The target is the rhodanese domain-containing protein CG4456-like from winged insects (Pterygota), and the sequence used here may be a single domain of it.

Target sequence: MPTEIGPDHHLSYDDIVKLTKAKQIYLIDVREPQELKESGELPESVNIPLKDVSKALGELSDSEFQKKYNATKPGLDAPLVFSCRAGGRSLKALQTALELGYTKAKHYKGGFMDWEQHTKSKNS

The site combines two helical stretches with neighbouring loops and the target's N-terminus. The binder is a 65-residue minibinder with two helices.

Starting design: SIYSMIKEILERMIRRLKRRRQRLARNRSPENDREIRRIQRLLLLLVKIYRAVQEEEERERRRQQ

This is the structural model for those sequences.
């Protein structure tokens, strides 16, 4: 049966900060590259646009992935976290990853919008 | 129902493939990695079929209301 997505698959801003500091996260930003240029990036993320997620994770070999994304391809047990702008695209990417066998995959539900709100409030 | 029977068959196939993928992932090699990727593509296809069966089941229920 297809995996159902529930509350256990959602991460908050604080979760992202903690897991990034602990290096216990593999963060994938599924926005288009232009969005990253215009709005900024999450720390230490790998950019894989949503349309490319299935191929990147399910078709590319480790060496092909490294060449294309300049990052190690995550193993099936990797703690993947998908992010986009507001949660819609990252939820679709999460579903694909779970079906591919990334059983620890989750998504940052608030996305880059939430990231900006938290970082802007801290900058004041 | 016929839809329930088809869904059960697909569920068994999906579970068996997921278990095989897990076993291969514990013993990484170039050969096992290729098989993992083959299984991944099969699982995506089977999930698409499963969802199509669910949609047809729902359409049939609506026709019978």
């Amino acid at each position: 049966m297809p995996t159902e997505i529930g509350p256990d698959h959602h991460l908050s801003y604080d979760d992202i900060v903690k897991l990034t500091k602990a290096k216990q996260i593999y963060l994938i930003d599924v926005r288009e590259p232009q969005e990253l240029k215009e709005s900024g990036e999450l720390p230490e993320s790998v950019n894989i646009p949503l349309k490319d997620v299935s191929k990147a994770l399910g078709e590319l070999s480790d060496s092909e992935f490294q060449k294309k994304y300049n990052a190690t391809k995550p193993g099936l047990d990797a703690p993947l976290v998908f992010s986009c702008r507001a949660g819609g695209r990252s939820l679709k990417a999460l579903q694909t990853a779970l079906e591919l066998g990334y059983t620890k995959a989750k998504h940052y539900k608030g996305g880059f919008m939430d990231w900006e709100q938290h970082t802007k409030s801290k900058n004041s | 129902s016929i839809y329930s029977m088809i869904k059960e068959i697909l569920e068994r196939m999906i579970r068996r493939l997921k278990r095989r993928r897990q076993r291969l992932a514990r013993n990484r090699s170039p050969e096992n990695d290729r098989e993992i990727r083959r299984i991944q593509r099969l699982l995506l296809l089977l999930v698409k079929i499963y969802r199509a069966v669910q949609e047809e089941e729902e359409r049939e229920r609506r026709r019978q209301q």

The target offers nonpolar surface at Met1, Pro2, Leu76 and Leu100, alongside the acidic Glu59, Asp62 and Glu99. All structures and binding changes described here are computed, with none measured in the laboratory. Each variant is made from the running best, initially the starting design, and compared with it.

## Variant 1: Glu11 to Met, Lys18 to Val

Both replacements lie in the binder's first helix, where Glu11 rests against target Met1 and Lys18 grazes target Met1 and Thr3. The pair is predicted to weaken binding and is dropped. The variant cannot be placed reliably on the target, so contacts do not explain the cost of trading these charges for nonpolar groups.

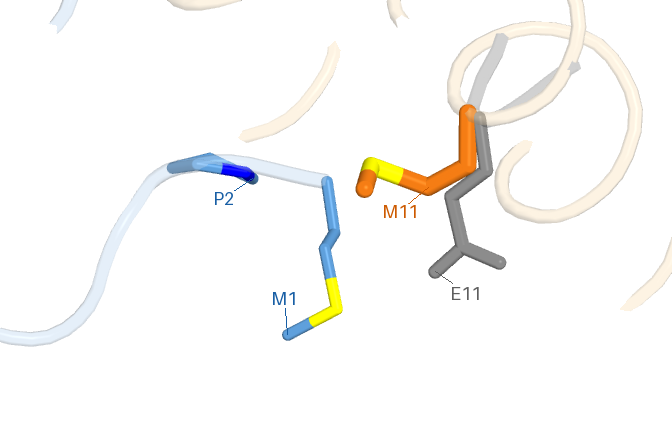
Glu11 to Met, overlaid on the earlier pose near target Met1 and Pro2, with the old side chain gray, the new one orange and target residues blue. Only one of the repeated predictions is pictured each time, with dashes for its possible hydrogen bonds; some don't hold up in repeat predictions, and the text doesn't count them.

## Variant 2: Gln40 to Phe, Leu43 to Lys

In the binder's second helix, Gln40 lies against target Leu100 and hydrogen-bonds to its backbone, while Leu43 only brushes target Glu99. The result is a predicted loss, and the starting design stays. No dependable pose emerges. Phenylalanine cannot make the glutamine's hydrogen bond, which may matter, but the lysine could also be responsible.

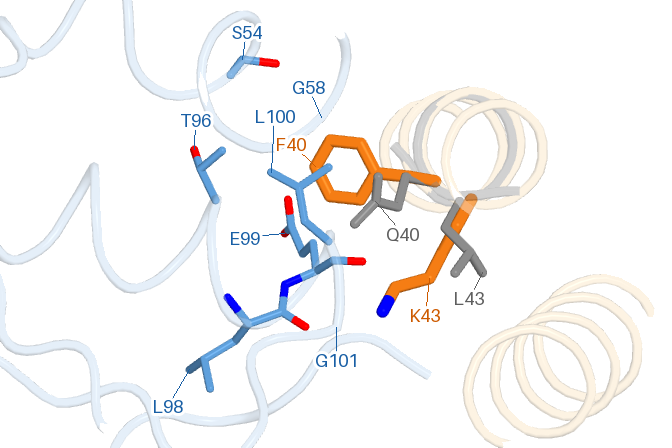
Gln40 to Phe and Leu43 to Lys, overlaid on the earlier pose near target Gly58, Glu99 and Leu100.

## Variant 3: Gln22 to His, Arg41 to Lys

Binder Gln22, in the first helix, has no steady target contact, and Arg41, in the second, leans on target Glu59. Together the replacements bring a predicted gain, and both enter the running best. Lys41 keeps a positive charge against Glu59, His22 finds no steady partner, and binder Arg51 loses its salt bridge to target Glu99. These contacts leave the gain unexplained.

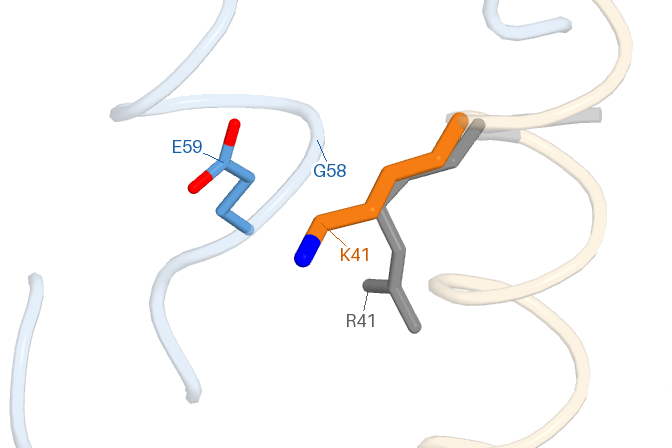
Arg41 to Lys beside target Gly58 and Glu59.

## Variant 4: Val47 to His

Val47, in the binder's second helix, sits against target Pro2 and Glu99. Histidine is predicted to weaken binding, so valine stays. The variant's placement is uncertain; possibly the larger, more polar ring is hard to accommodate in this version of the interface.

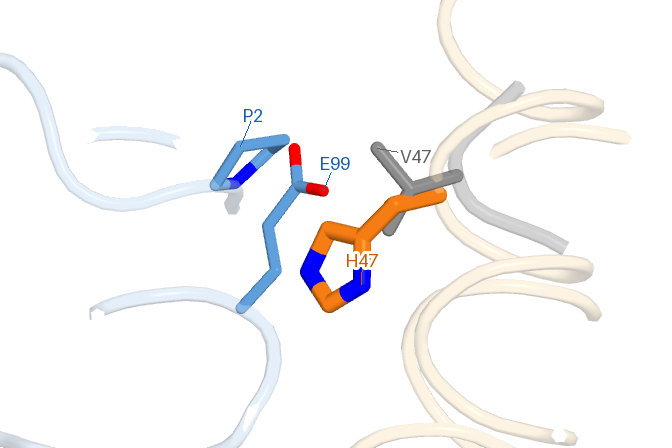
Val47 to His beside target Pro2 and Glu99.

## Variant 5: Gln40 to Arg

This replacement changes only binder Gln40, which contacts target Leu100 and bonds to its backbone. A large predicted loss follows, and the running best stands. With no trustworthy pose, the reason is a guess: arginine's bulky guanidinium group may fit poorly where the smaller amide reaches the backbone.

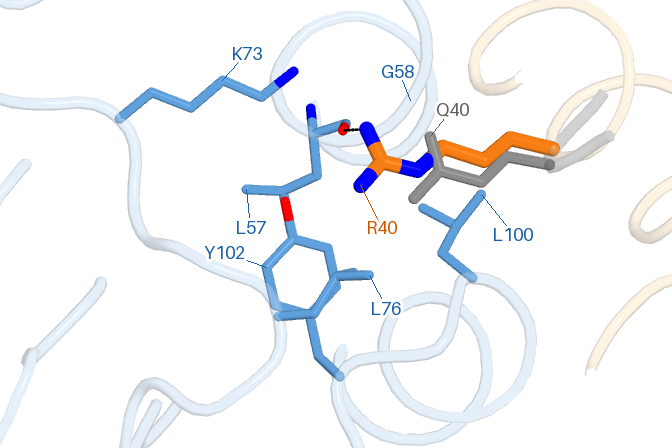
Gln40 to Arg among target Leu57, Lys73, Leu100 and Tyr102.

## Variant 6: Glu11 to Ile, Tyr50 to Glu

Binder Glu11 and Tyr50 meet the target's N-terminus from different helices, touching Met1 and Pro2 respectively. Replacing both gives a predicted loss, and neither replacement is kept. The complex is too uncertain to show new contacts. Aromatic rings stack well on proline, so removing tyrosine is a plausible cause, though its effect is not isolated.

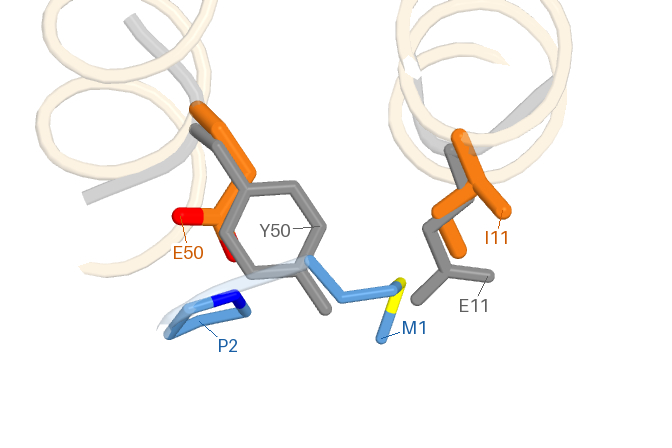
Tyr50 to Glu and Glu11 to Ile near target Met1 and Pro2.

## Variant 7: Arg21 to Ser, Glu31 to Arg

Arg21, in the binder's first helix, contacts target Leu76 and hydrogen-bonds to the backbone of Glu99 and Leu100. Binder Glu31, in the second helix, has no steady partner on the target. The variant delivers a large predicted gain and becomes the running best.

Ser21 hardly reaches Leu76, and Arg31 makes no lasting contact. However, binder Lys18 now bonds to the backbone of target Leu98 and lies against Glu99 and Gly101, while binder Arg37 leaves target Gly58. Removing the long arginine may let the first helix settle differently. The charge reversal at position 31 could also suit this acidic site, so neither replacement earns sole credit.

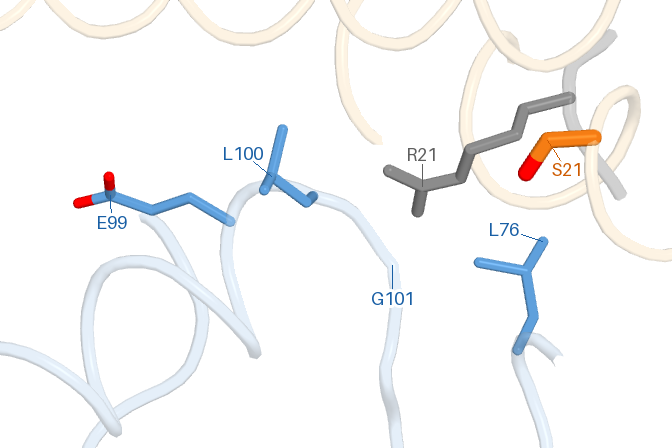
Arg21 to Ser near target Leu76, Glu99, Leu100 and Gly101.

## Variant 8: Arg28 to Tyr, Gln40 to Ile

Arg28, in the binder's loop, forms a salt bridge with target Asp62. Binder Gln40 now touches target Gly58 as well as bonding to Leu100. The replacements are predicted to weaken binding greatly and are discarded. No reliable pose is available, but tyrosine cannot form the salt bridge and isoleucine cannot form the hydrogen bond, so either could contribute.

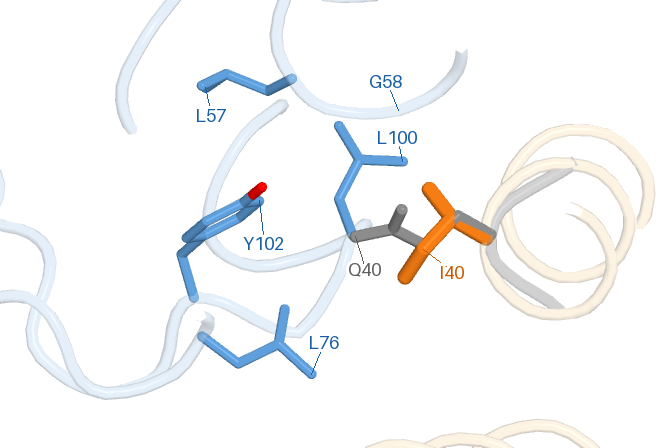
Gln40 to Ile, overlaid on the earlier pose near target Gly58, Leu100 and Tyr102.

## Variant 9: His22 to Met, Gln54 to Leu

In the running best, binder His22 has come to rest on target Leu76 and bonds to the backbone of Gly101. Gln54, in the binder's second helix, skims target Met1. A predicted loss leaves both in place. Met22 only grazes target Leu76 and Thr103, and Leu54 has no steady contact. Binder Ala25 picks up Leu76, but Lys18 slips from Gly101. Losing the histidine's hydrogen bond is a likely, though unisolated, cause.

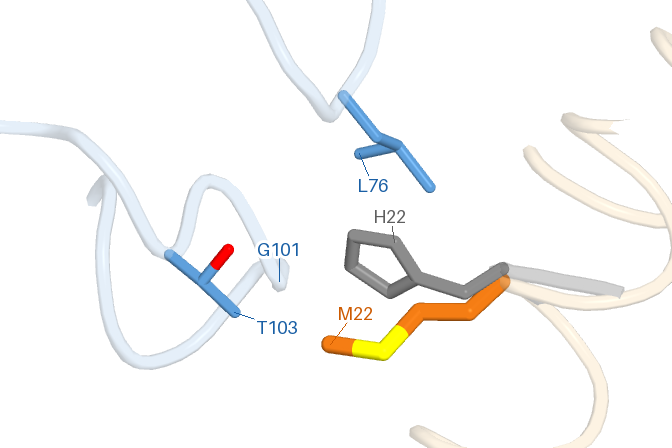
His22 to Met near target Leu76, Gly101 and Thr103.

## Variant 10: Arg38 to Met

Arg38, in the binder's second helix, makes no consistent contact with the target. Predicted binding is essentially unchanged, and the replacement is not adopted. Methionine finds no partner either, suggesting that this position lies outside the working interface.

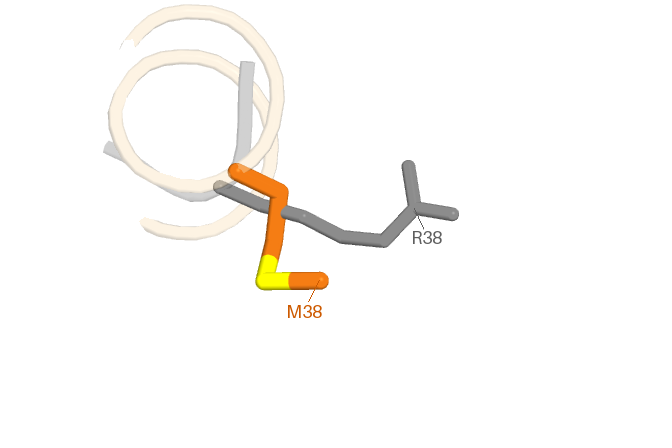
Arg38 to Met, with no target residue close enough to draw.

## Variant 11: Leu44 to Gln

Leu44, in the binder's second helix, makes a nonpolar contact with target Leu100. The prediction stays about level, so leucine remains. Gln44 still touches Leu100 and adds a hydrogen bond to target Ser54. That bond may only repay the cost of taking a polar amide out of water.

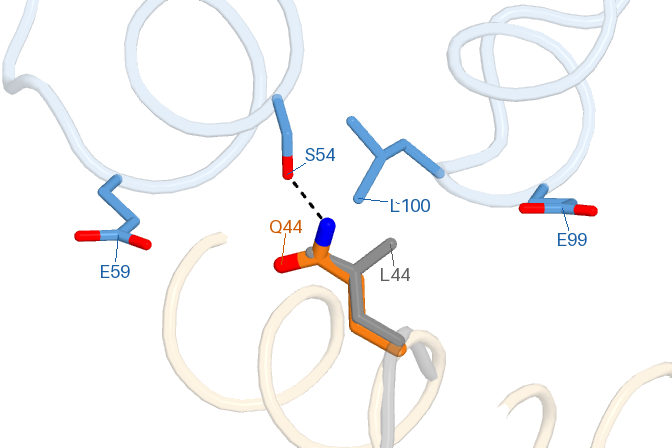
Leu44 to Gln near target Ser54, Glu59, Glu99 and Leu100.

## Variant 12: Gln40 to Lys

Binder Gln40 lies against target Gly58 and Leu100, bonding to the latter's backbone. Lysine brings no clear predicted gain or loss and is not carried forward. It still touches both residues, bonds to the backbone of target Leu57, and meets Tyr102 through packing and a hydrogen bond. These additions may be offset by the like charge of target Lys73 and the missing Leu100 bond. Binder Tyr50 also loses a hydrogen bond to the backbone of target Met1.

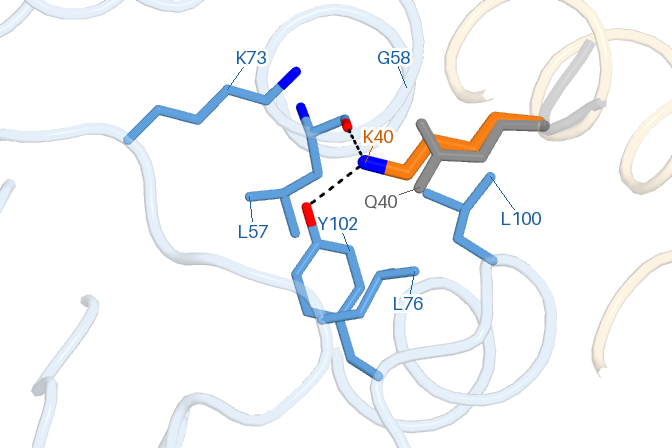
Gln40 to Lys among target Leu57, Gly58, Lys73, Leu100 and Tyr102.

## Variant 13: Arg37 to Asn, Val47 to Asn

Along the binder's second helix, Arg37 lies across target Glu59 and Ser61, and Val47 now contacts only Glu99. Predicted binding hardly moves, and the running best stands. Asn47 holds the Glu99 contact, while Asn37 just reaches Gly58 and Glu59. Binder Gln40 and Leu43 lose packing on target Gly58 and Leu100 respectively. Binder Asp33 is no longer near the like charge of target Asp62, which may compensate.

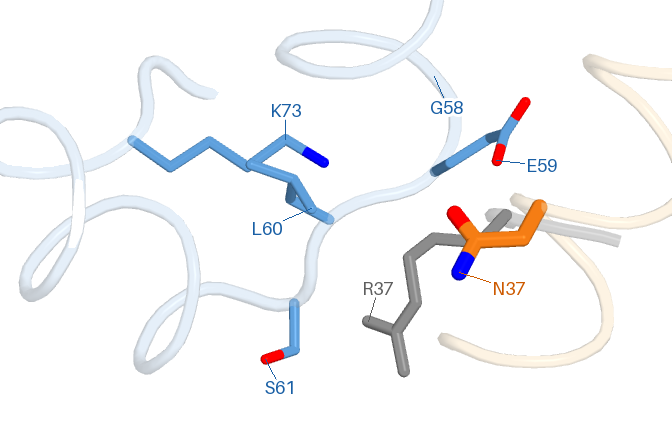
Arg37 to Asn near target Gly58, Glu59 and Ser61.

## Variant 14: Ser21 to Ile

Binder Ser21 makes only glancing contact with target Leu76. Isoleucine is predicted to strengthen binding and joins the running best. It settles against Leu76, although binder Lys18 and Leu43 lose packing on target Gly101 and Leu100 respectively. A branched nonpolar side chain probably covers the leucine better than serine does, without arginine's length and charge.

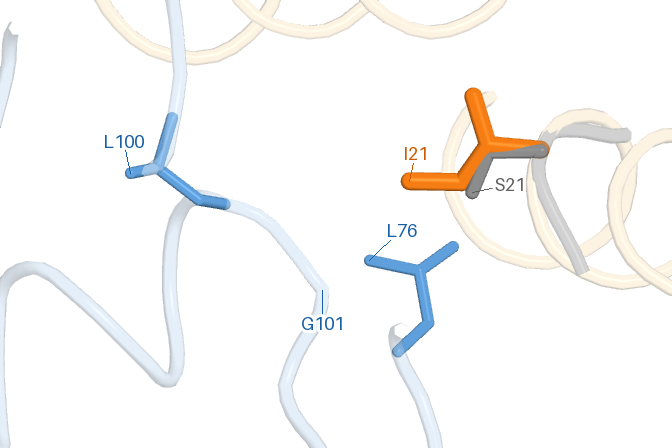
Ser21 to Ile near target Leu76, Leu100 and Gly101.

## Variant 15: Val47 to His

Binder Val47 rests on target Glu99 in a design that now carries Ile21 and Arg31. The replacement yields a predicted gain and is kept. His47 retains the Glu99 contact and hydrogen-bonds to target Thr3, while binder Glu11 gains contact with target Pro2. The new bond is a likely contributor. The same replacement gives a predicted loss in variant 4, so the intervening changes may have positioned the helix to use it.

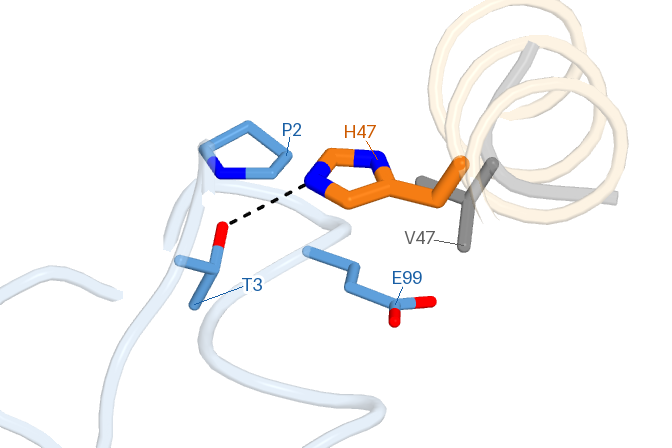
Val47 to His beside target Pro2, Thr3 and Glu99.

## Variant 16: Arg37 to Asn, Tyr50 to Leu

Binder Arg37 contacts target Glu59 and Ser61, while binder Tyr50 covers target Met1 and Pro2 and bonds to the Met1 backbone. The pair is predicted to weaken binding and is set aside. Asn37 touches Glu59 and bonds to its backbone, and the Asp33 charge conflict eases. Leu50, however, has no steady contact, and binder Lys18 and His47 both lose hydrogen bonds to target Thr3. Since Asn37 is tolerated in variant 13, the missing tyrosine is the likelier cause.

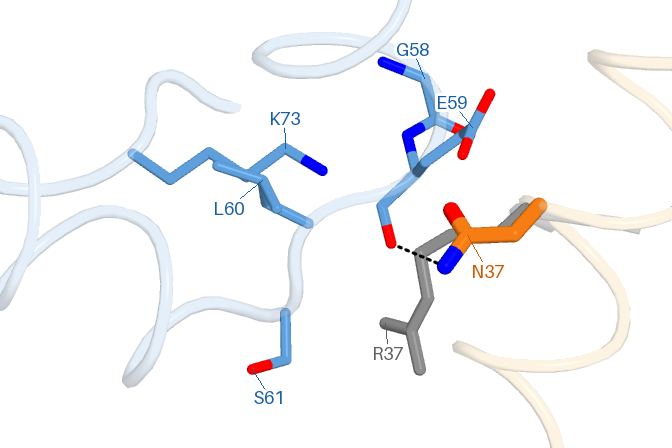
Arg37 to Asn beside target Gly58, Glu59 and Ser61.

## Variant 17: Arg37 to Leu

Here binder Arg37, lying against target Glu59 and Ser61, is replaced alone. Predicted binding is about the same, so arginine stays. Leu37 rests on target Gly58 and Glu59, binder Asp33 is no longer close to target Asp62, and binder Tyr50 loses its bond to target Met1. Position 37 appears not to need a positive charge.

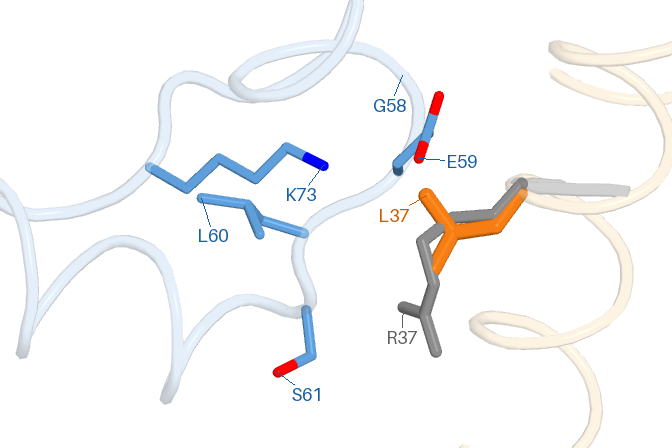
Arg37 to Leu near target Gly58, Glu59 and Ser61.

## The overall best and what the target favors

Variant 15 is the overall best, with a large predicted gain over the start. It carries Arg21 to Ile, Gln22 to His, Glu31 to Arg, Arg41 to Lys and Val47 to His.

Final design: SIYSMIKEILERMIRRLKRRIHRLARNRSPRNDREIRRIQKLLLLLHKIYRAVQEEEERERRRQQ

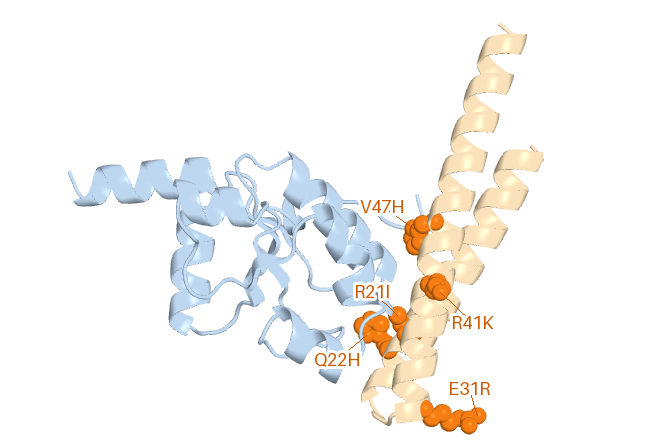
The whole final complex, with the target pale blue, the binder pale orange and side chains that differ from the start as orange spheres.

On the binder's first helix, the predictions favor a compact nonpolar residue at position 21 against target Leu76, with Lys18 and His22 bonding to the target backbone at Leu98 and Gly101. At the target's N-terminus, they favor an aromatic residue at binder position 50 and, once Ile21 and Arg31 are present, a histidine at 47 that reaches target Thr3. Binder Glu11 and Ile14 add packing on target Pro2.

Beside target Leu100, binder position 40 does best with a slender hydrogen-bond donor, glutamine or lysine, while 44 accepts leucine or glutamine. Binder Arg28 pairs with target Asp62, and Arg51 again pairs with target Glu99 in the final model, though neither salt bridge is tested alone. Binder positions 37 and 38 appear tolerant.

The predictions argue against arginine at binder position 40. Less firmly, because the evidence comes from paired replacements, they also disfavor arginine at 21, nonpolar residues at 11 or 40, and giving up Lys18, His22, Arg28 or Tyr50.